# Editing a helical minibinder against a PITH domain protein

The target was a PITH domain-containing protein from Eimeriidae, and the sequence used may represent just one domain of it. The binding site ran from a strand surface around a threonine and a tyrosine, across a short helix flanked by basic residues, to a proline-rich stretch near the C terminus.

Target sequence: MKLLDFSQCECRNEETPNSFVSLLQQQEKQNQESAQTLQSGNEDPQLFISVGFSVPVRLTGLRLQTPKGAAAAGEAPRRLRLFFNHPTKSFADAETDPATDEFDLPEDDSLEAGLTLPLKSVRYKGVASLQVFVADNGGASTTKISQLEVYGMPIDSLQMKNWKPLKPEESLAQNDT

The starting binder had 79 residues and met the target through two helices and their connecting loop.

Starting sequence: SREMKMRRIEELTPELDEYDNKILYLEEFIKETKRLIKEGKYPRAKTERLLAKTEAELKEVDKIDDKINNEINFLMVNL

Computed backbone of the complex, before any changes:
């Protein structure tokens, strides 16, 4: 079950208002040939995508797909910077702030069939929203995305156990033979 | 089938939690060991061996965590 909260989903610099939310809604209907496409504004390849969840989650994966021909046209995303719990981060800060993950995407047409990026669950705990910043593309004036899916689970099982591990000092006192 | 995939995901989830927690523990242990090296209070060679041993353990735990994470992703993509 996907835990998306569409009211907390948005994309800044989308060409057509609400096209990202429309894309997400089409994906939940399992329309594999959705006509909905997220596109950046003309002469601006960057997108700032925010995906909000109804409960805090831990993330395990992110999947992106582009329309056919996007790679050859230079319209496919090439560099992603991921953040979480920062839905109001500026484009300038998204360029320069430390990212949770950075991905350099393939130059070929791999995204046209869809590409799943592993997200390391231990780095994505307590996520109320995920920010996917498309920093650049293959050189075209606009960026296109036909699918974006986020995989994860609610975090109700993430409580740290009350372990009493040895401190390094205790191990050094025991000597390592 | 979809039901088998969902059951497998449910089986893997507590394992992922366990290894995630091991990573957090080992990372904190490494952070503290590096602090002790910087402070110089303990014999340097012994402390560096402890650090290397713990970093090797983290690498092994991280590999297992990656496998579980990737299997869950594979199952979820194919539901």
């Amino acid at each position: 079950m996907k835990l998306l909260d569409f009211s907390q989903c948005e994309c800044r610099n989308e060409e057509t208002p609400n096209s990202f939310v429309s894309l997400l809604q089409q994906q939940e209907k399992q329309n594999q040939e959705s006509a909905q496409t997220l596109q950046s504004g003309n002469e601006d390849p960057q997108l700032f995508i925010s995906v909000g969840f109804s409960v805090p989650v831990r993330l395990t994966g992110l999947r992106l797909q582009t329309p056919k021909g996007a790679a050859a046209a230079g319209e496919a995303p090439r560099r992603l910077r991921l953040f979480f719990n920062h839905p109001t981060k500026s484009f300038a800060d998204a360029e320069t702030d430390p990212a949770t993950d950075e991905f350099d995407l393939p130059e070929d047409d791999s995204l046209e069939a869809g590409l799943t990026l592993p997200l390391k669950s231990v780095r994505y705990k307590g996520v109320a929203s995920l920010q996917v910043f498309v920093a650049d593309n293959g050189g075209a004036s606009t960026t296109k995305i036909s699918q974006l899916e986020v995989y994860g689970m609610p975090i109700d099982s993430l409580q740290m156990k009350n372990w009493k591990p040895l401190k390094p000092e205790e191990s050094l006192a025991q000597n390592d033979t | 089938s979809r039901e088998m995939k969902m059951r497998r995901i449910e089986e893997l989830t507590p394992e992922l939690d366990e290894y995630d927690n091991k990573i957090l523990y080992l990372e904190e242990f490494i952070k503290e060991t590096k602090r002790l090296i910087k402070e110089g209070k303990y014999p340097r060679a012994k402390t560096e061996r402890l650090l290397a041993k713990t970093e090797a353990e983290l690498k092994e735990v991280d590999k297992i965590d990656d496998k579980i994470n990737n299997e869950i992703n594979f199952l979820m993509v194919n539901l």

All structures and effects on binding described here came from a prediction model, not from laboratory measurements. Each step was built on the best design so far, called the baseline.

## 1. I23L and R35A

In the binder's first helix, I23 rested against target V122 and R35 formed a salt bridge with target E169. With I23L and R35A together, the prediction was for reduced binding, and the starting design remained the baseline.

The model could not place this variant reliably, so there were no new contacts to read. Leucine branches differently from isoleucine and may have fitted V122 less well, while alanine cannot form a salt bridge.

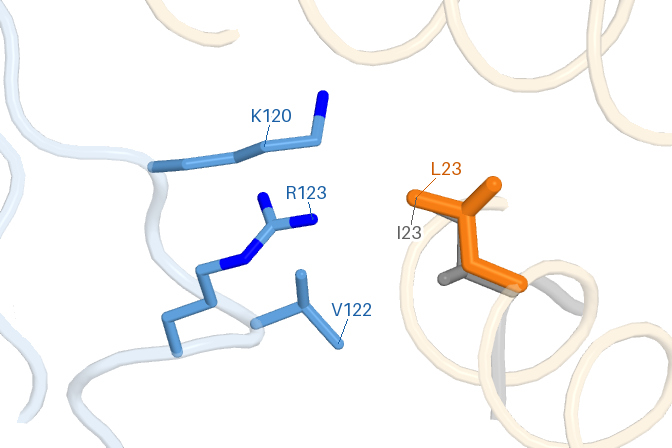
The I23L edit near target K120, V122 and R123, with the old side chain in gray, the new one in orange and target residues in blue. Here and below, any dashes link polar atoms that lie close in one sampled model; the discussion ignores those that don't recur across predictions.

## 2. D17N and N73L

Binder D17, in the first helix, paired with target R58, while N73, in the second, only grazed target T60, G61, P118 and Y151. D17N with N73L amounted to a large upgrade in predicted binding and became the baseline.

L73 settled against those same residues and T116. N17 hydrogen-bonded to R58, which now formed a salt bridge with binder D20. Leucine probably covered the proline, ring and threonine methyl surfaces better than a polar amide could, although this step did not separate the two edits.

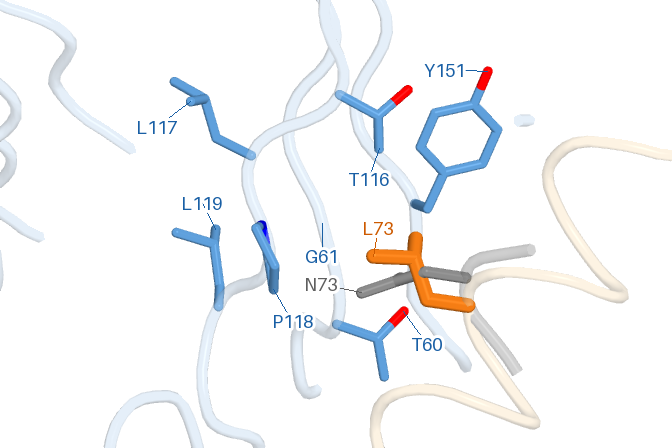
The N73L edit among target T60, G61, T116, P118 and Y151.

## 3. D20W, I72F and L73Y

Binder D20 engaged target R58, S121 and V122. On the second helix, I72 brushed target T60 and M153, and L73 occupied the patch around P118. The variant carrying D20W, I72F and L73Y looked like a far worse binder in the prediction and was dropped.

No dependable bound arrangement emerged. The large rings may have crowded the interface, and tryptophan also removed the carboxylate at position 20.

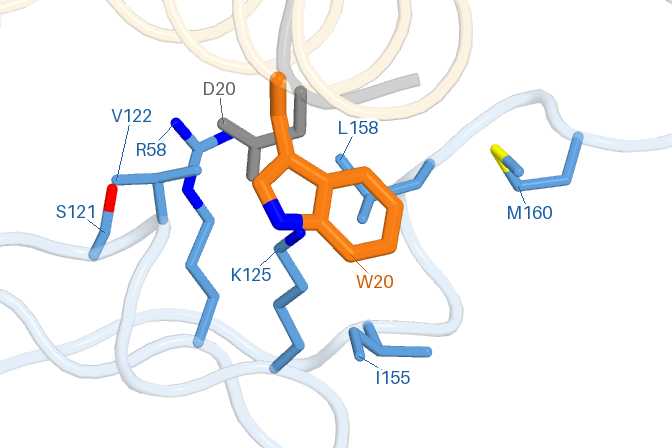
The D20W edit near target R58, S121, V122 and K125.

## 4. D20E, E27D and L50F

Besides D20, this step altered binder E27, which paired with target R123, and L50, which lay against target P168 and L172 from the second helix. The predicted interface for D20E, E27D and L50F was worse than that of the baseline, which stood.

E20 kept its partners and added a salt bridge to target K125, and F50 added target S171. D27, however, made no lasting contact. Being one methylene shorter, it probably fell short of R123, a loss the added contacts may not have offset.

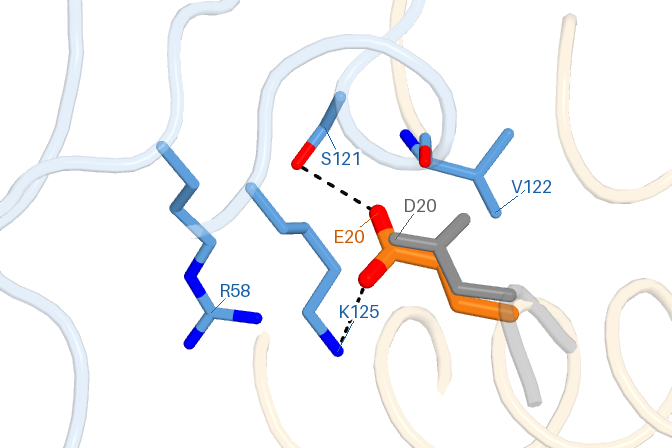
The D20E edit with target R58, S121, V122 and K125.

## 5. E27D and N69E

E27D was next combined with N69E, on the binder's second helix. E27 had paired with target R123, and N69 had hydrogen-bonded to the backbone of target L119 and S121. The model's call was weaker binding, so neither edit was kept.

D27 again lost R123. E69 lay against target K120 and hydrogen-bonded to S121, but gave up L119. The missing salt bridge was a plausible cause, shared with the previous step.

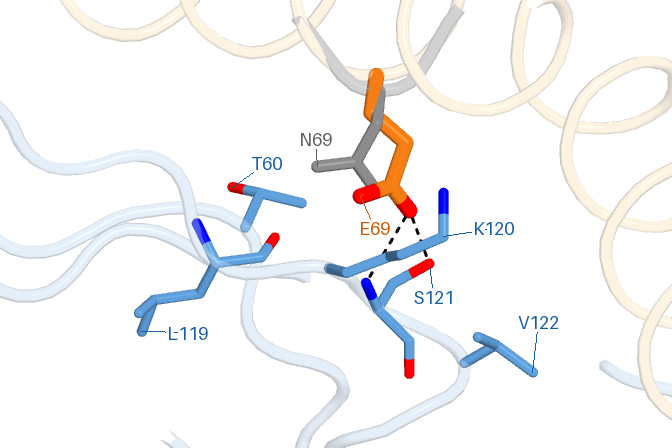
The N69E edit beside target L119, K120 and S121.

## 6. R35D and N69S

Here the edits removed binder R35, the partner of target E169, and N69, with its bonds to the target backbone. R35D with N69S was best read as neutral for predicted binding, and the baseline was unchanged.

D35 had no stable partner, and S69 only skimmed target T60 and L119. Neither original interaction seemed essential. Since even a charge reversal at position 35 was tolerated here, suspicion for step 1 shifted toward I23L.

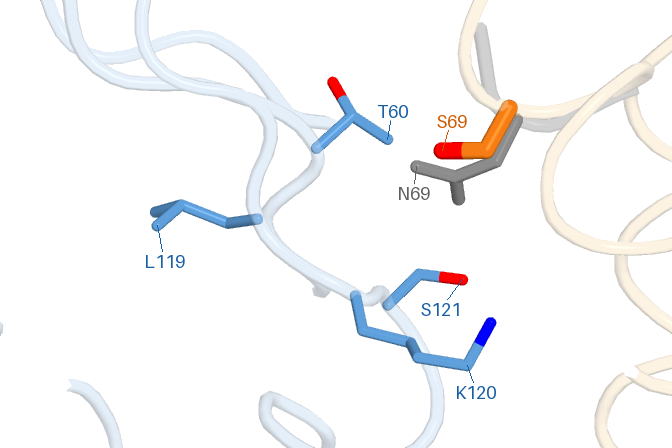
The N69S edit near target T60, L119, K120 and S121.

## 7. K46L and D62S

On the binder's second helix, K46 contacted target L172 and paired with D176, while D62 paired with target K120. The K46L, D62S variant was modelled as neither a better nor a worse binder, and was not adopted.

L46 made only glancing contact and S62 none that persisted. Binder D65 also lost its bridge to K120, while L24 and Y25 picked up target K125 and W163. The lost charge pairs may have been worth little because they competed with water.

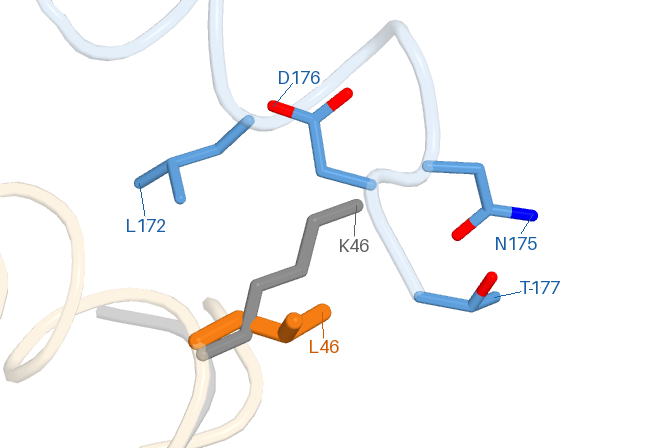
The K46L edit near target L172, N175 and D176.

## 8. E15K, N21D and M76Q

In the binder's first helix, E15 had no regular partner and N21 grazed target K125, Q159 and K161. M76, near the end of the second, rested on target Y151 and G152. The computed interface for E15K, N21D and M76Q was better than that of the baseline, and all three were carried forward.

K15 stayed free, but D21 formed a salt bridge with K125. Q76 kept Y151 and hydrogen-bonded to target T60 and the G152 backbone. Binder I72 gained target M153, while D65 lost K120. The new charge pair and glutamine's combination of reach and polarity could each have helped.

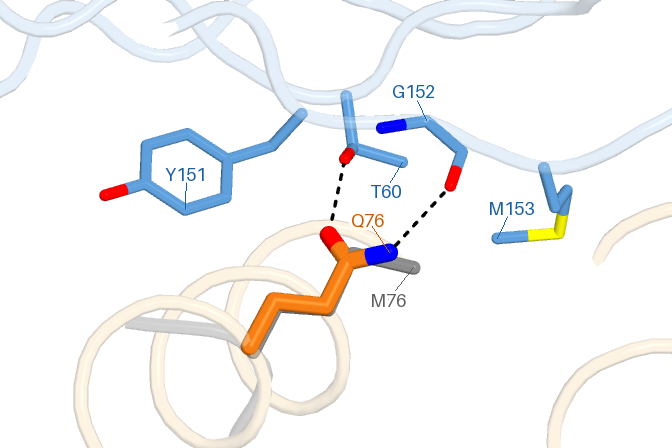
The M76Q edit among target T60, Y151, G152 and M153.

## 9. D20L and D21Q

Binder D20 now hydrogen-bonded to target S121 and the V122 backbone, and D21 paired with target K125. For D20L with D21Q, the model predicted sharply reduced binding, and the pair was discarded.

L20 retained only packing against V122, and Q21 lay against target M160. Farther along the helix, binder Y25, E27 and T33 lost their respective interactions with the target's L166 backbone, R123 and P168. Removing both carboxylates from this basic region probably loosened the whole helix.

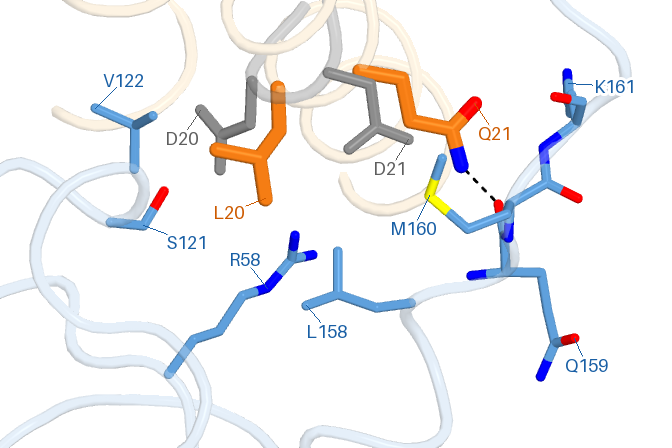
The D20L and D21Q edits near target R58, S121, V122 and M160.

## 10. Y25F and F29H

In the binder's first helix, Y25 lay on target P165 and hydrogen-bonded to the L166 backbone, while F29 covered target L166 and P168. Y25F with F29H came out as a neutral change in predicted binding, leaving the baseline in place.

F25 contacted target W163, K164 and P165. H29 lay along P165, K167 and P168 and took over the bond to L166. The edits may have compensated for each other, preserving both flat rings against the prolines and a polar link to the backbone.

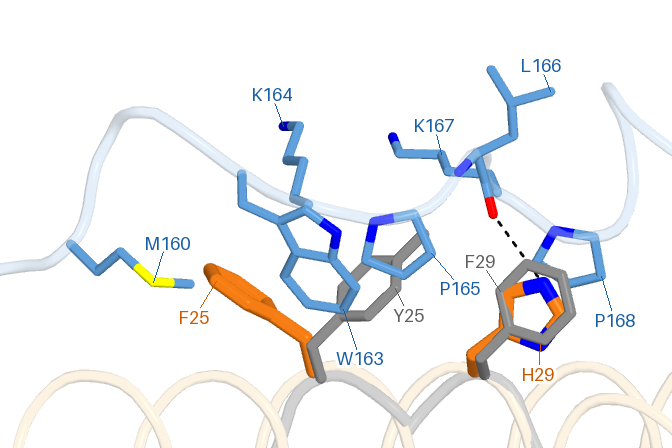
The Y25F and F29H edits along target W163 to P168.

## 11. E27D and K46R

Binder E27 still paired with target R123, and K46 touched target L172 and hydrogen-bonded to the L172 and N175 backbone. The variant with E27D and K46R looked like a weaker binder in the model and was set aside.

R46 kept broadly similar contacts, whereas D27 once more had no partner. Binder D20 and N69 also lost hydrogen bonds to target V122 and S121. Given how conservative K46R was, the shortened acid was the likelier cause.

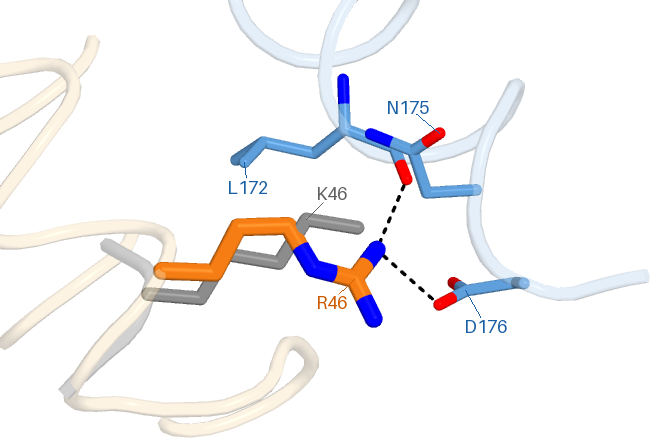
The K46R edit beside target L172, N175 and D176.

## 12. I23V, D66S and L73N

Binder I23 sat against target V122, D66 in the second helix paired with target K120, and L73 covered the strand patch. The predicted interface for I23V, D66S and L73N was far worse than that of the baseline, so none was retained.

V23 still touched V122 and S66 hydrogen-bonded to K120, but N73 held on to target T60 alone. Binder T33 also lost target P168. As in step 2, the evidence pointed to the value of leucine at position 73, though the other edits could have contributed.

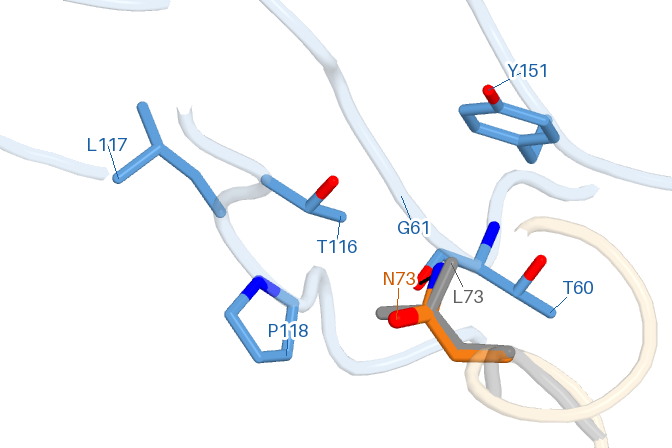
The L73N edit among target T60, G61, T116, P118 and Y151.

## 13. L16Q, D20A and V77T

Binder L16, in the first helix, lightly touched target T60 and S121, and D20 bonded to target S121 and V122. V77, in the second, rested on target Y151. The prediction for L16Q, D20A and V77T was reduced binding, and the baseline held.

Q16 reached target R58, M153 and S121, and T77 stayed on Y151. A20 still touched V122 but made no hydrogen bonds, and binder N69 lost its bonds to the target backbone. Disruption of the polar network around S121 seemed the likeliest explanation.

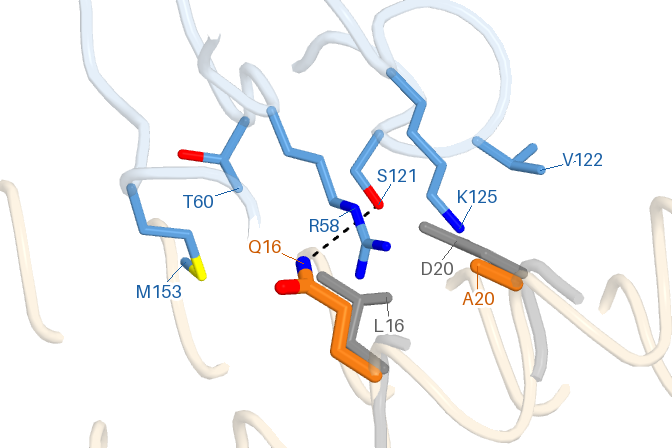
The L16Q and D20A edits near target R58, T60, S121, V122 and M153.

## 14. T13I and E27L

Early in the binder's first helix, T13 contacted target M153, while E27 held target R123. T13I with E27L was a downgrade in predicted binding and was not kept.

I13 still contacted M153, but binder I72 no longer did, and L27 found no stable partner. An uncharged side chain could not pair with arginine, which again suggested that this salt bridge mattered.

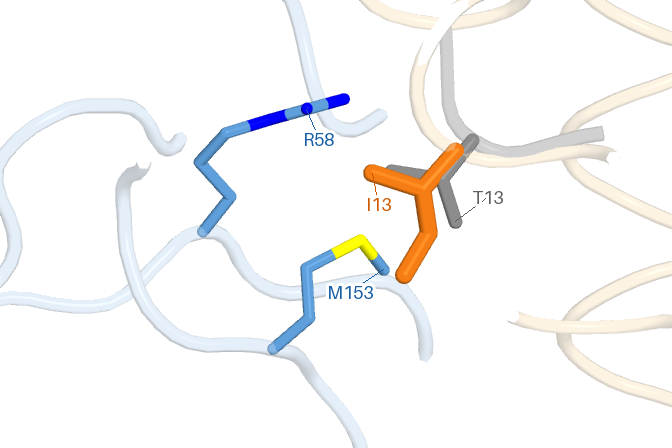
The T13I edit near target R58 and M153.

## 15. I23D, E27S and Q76N

Binder I23 and E27 engaged target V122 and R123, and Q76 contacted target T60, Y151 and G152. The I23D, E27S, Q76N variant was modelled as a much poorer binder and was rejected.

D23 put a charge against the nonpolar V122, S27 lost R123, and N76 only brushed T60 and Y151. Binder D20 also lost its bond to the V122 backbone. Asparagine was probably too short to replace glutamine, but any of the edits could have been costly.

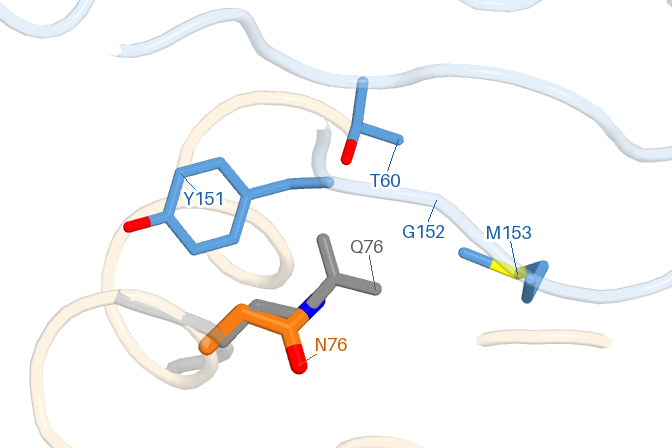
The Q76N edit near target T60, Y151, G152 and M153.

## What this target wants from a binder

The best design was the baseline from step 8, carrying E15K, D17N, N21D, N73L and M76Q. It was predicted to bind far better than the start, with a confidently modelled interface.

Final sequence: SREMKMRRIEELTPKLNEYDDKILYLEEFIKETKRLIKEGKYPRAKTERLLAKTEAELKEVDKIDDKINNEILFLQVNL

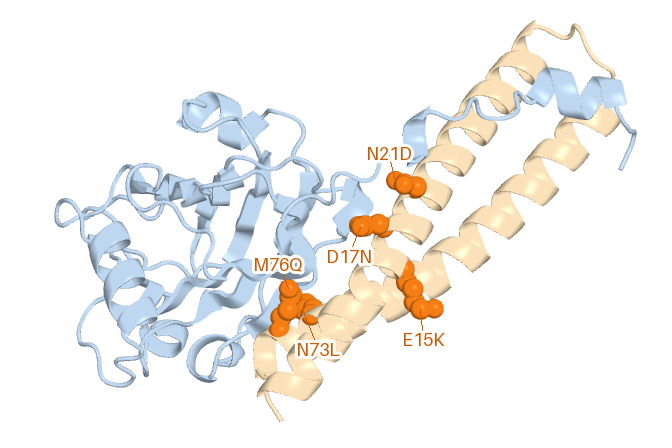
The final complex, with the target in pale blue, the binder in pale orange and side chains that differ from the start as orange spheres.

Because edits always came in groups, preferences at single positions remained inferences. On the strand surface, the predictions favored leucine at binder position 73, over target T60, G61, T116, P118 and Y151. Beside it they favored glutamine at 76, long enough to hydrogen-bond to T60 and G152.

Around the target's short helix, they favored well-placed acids: binder D20 at target S121 and V122, D21 at K125, and especially E27 at R123. Binder I23 supplied nonpolar packing against V122, and N17 a hydrogen bond to target R58.

Near the target's C terminus, rings at binder positions 25 and 29 covered P165 to P168, with L36, Y42 and L50 extending the packing toward L172. The models tolerated some changes to these rings and to binder positions 35, 46, 62 and 69.

The predictions argued against shortening or neutralizing E27, replacing D20 or I23, shortening Q76, or putting a polar or bulky aromatic side chain at 73. Added contacts alone did not ensure better predicted binding when these central interactions were lost.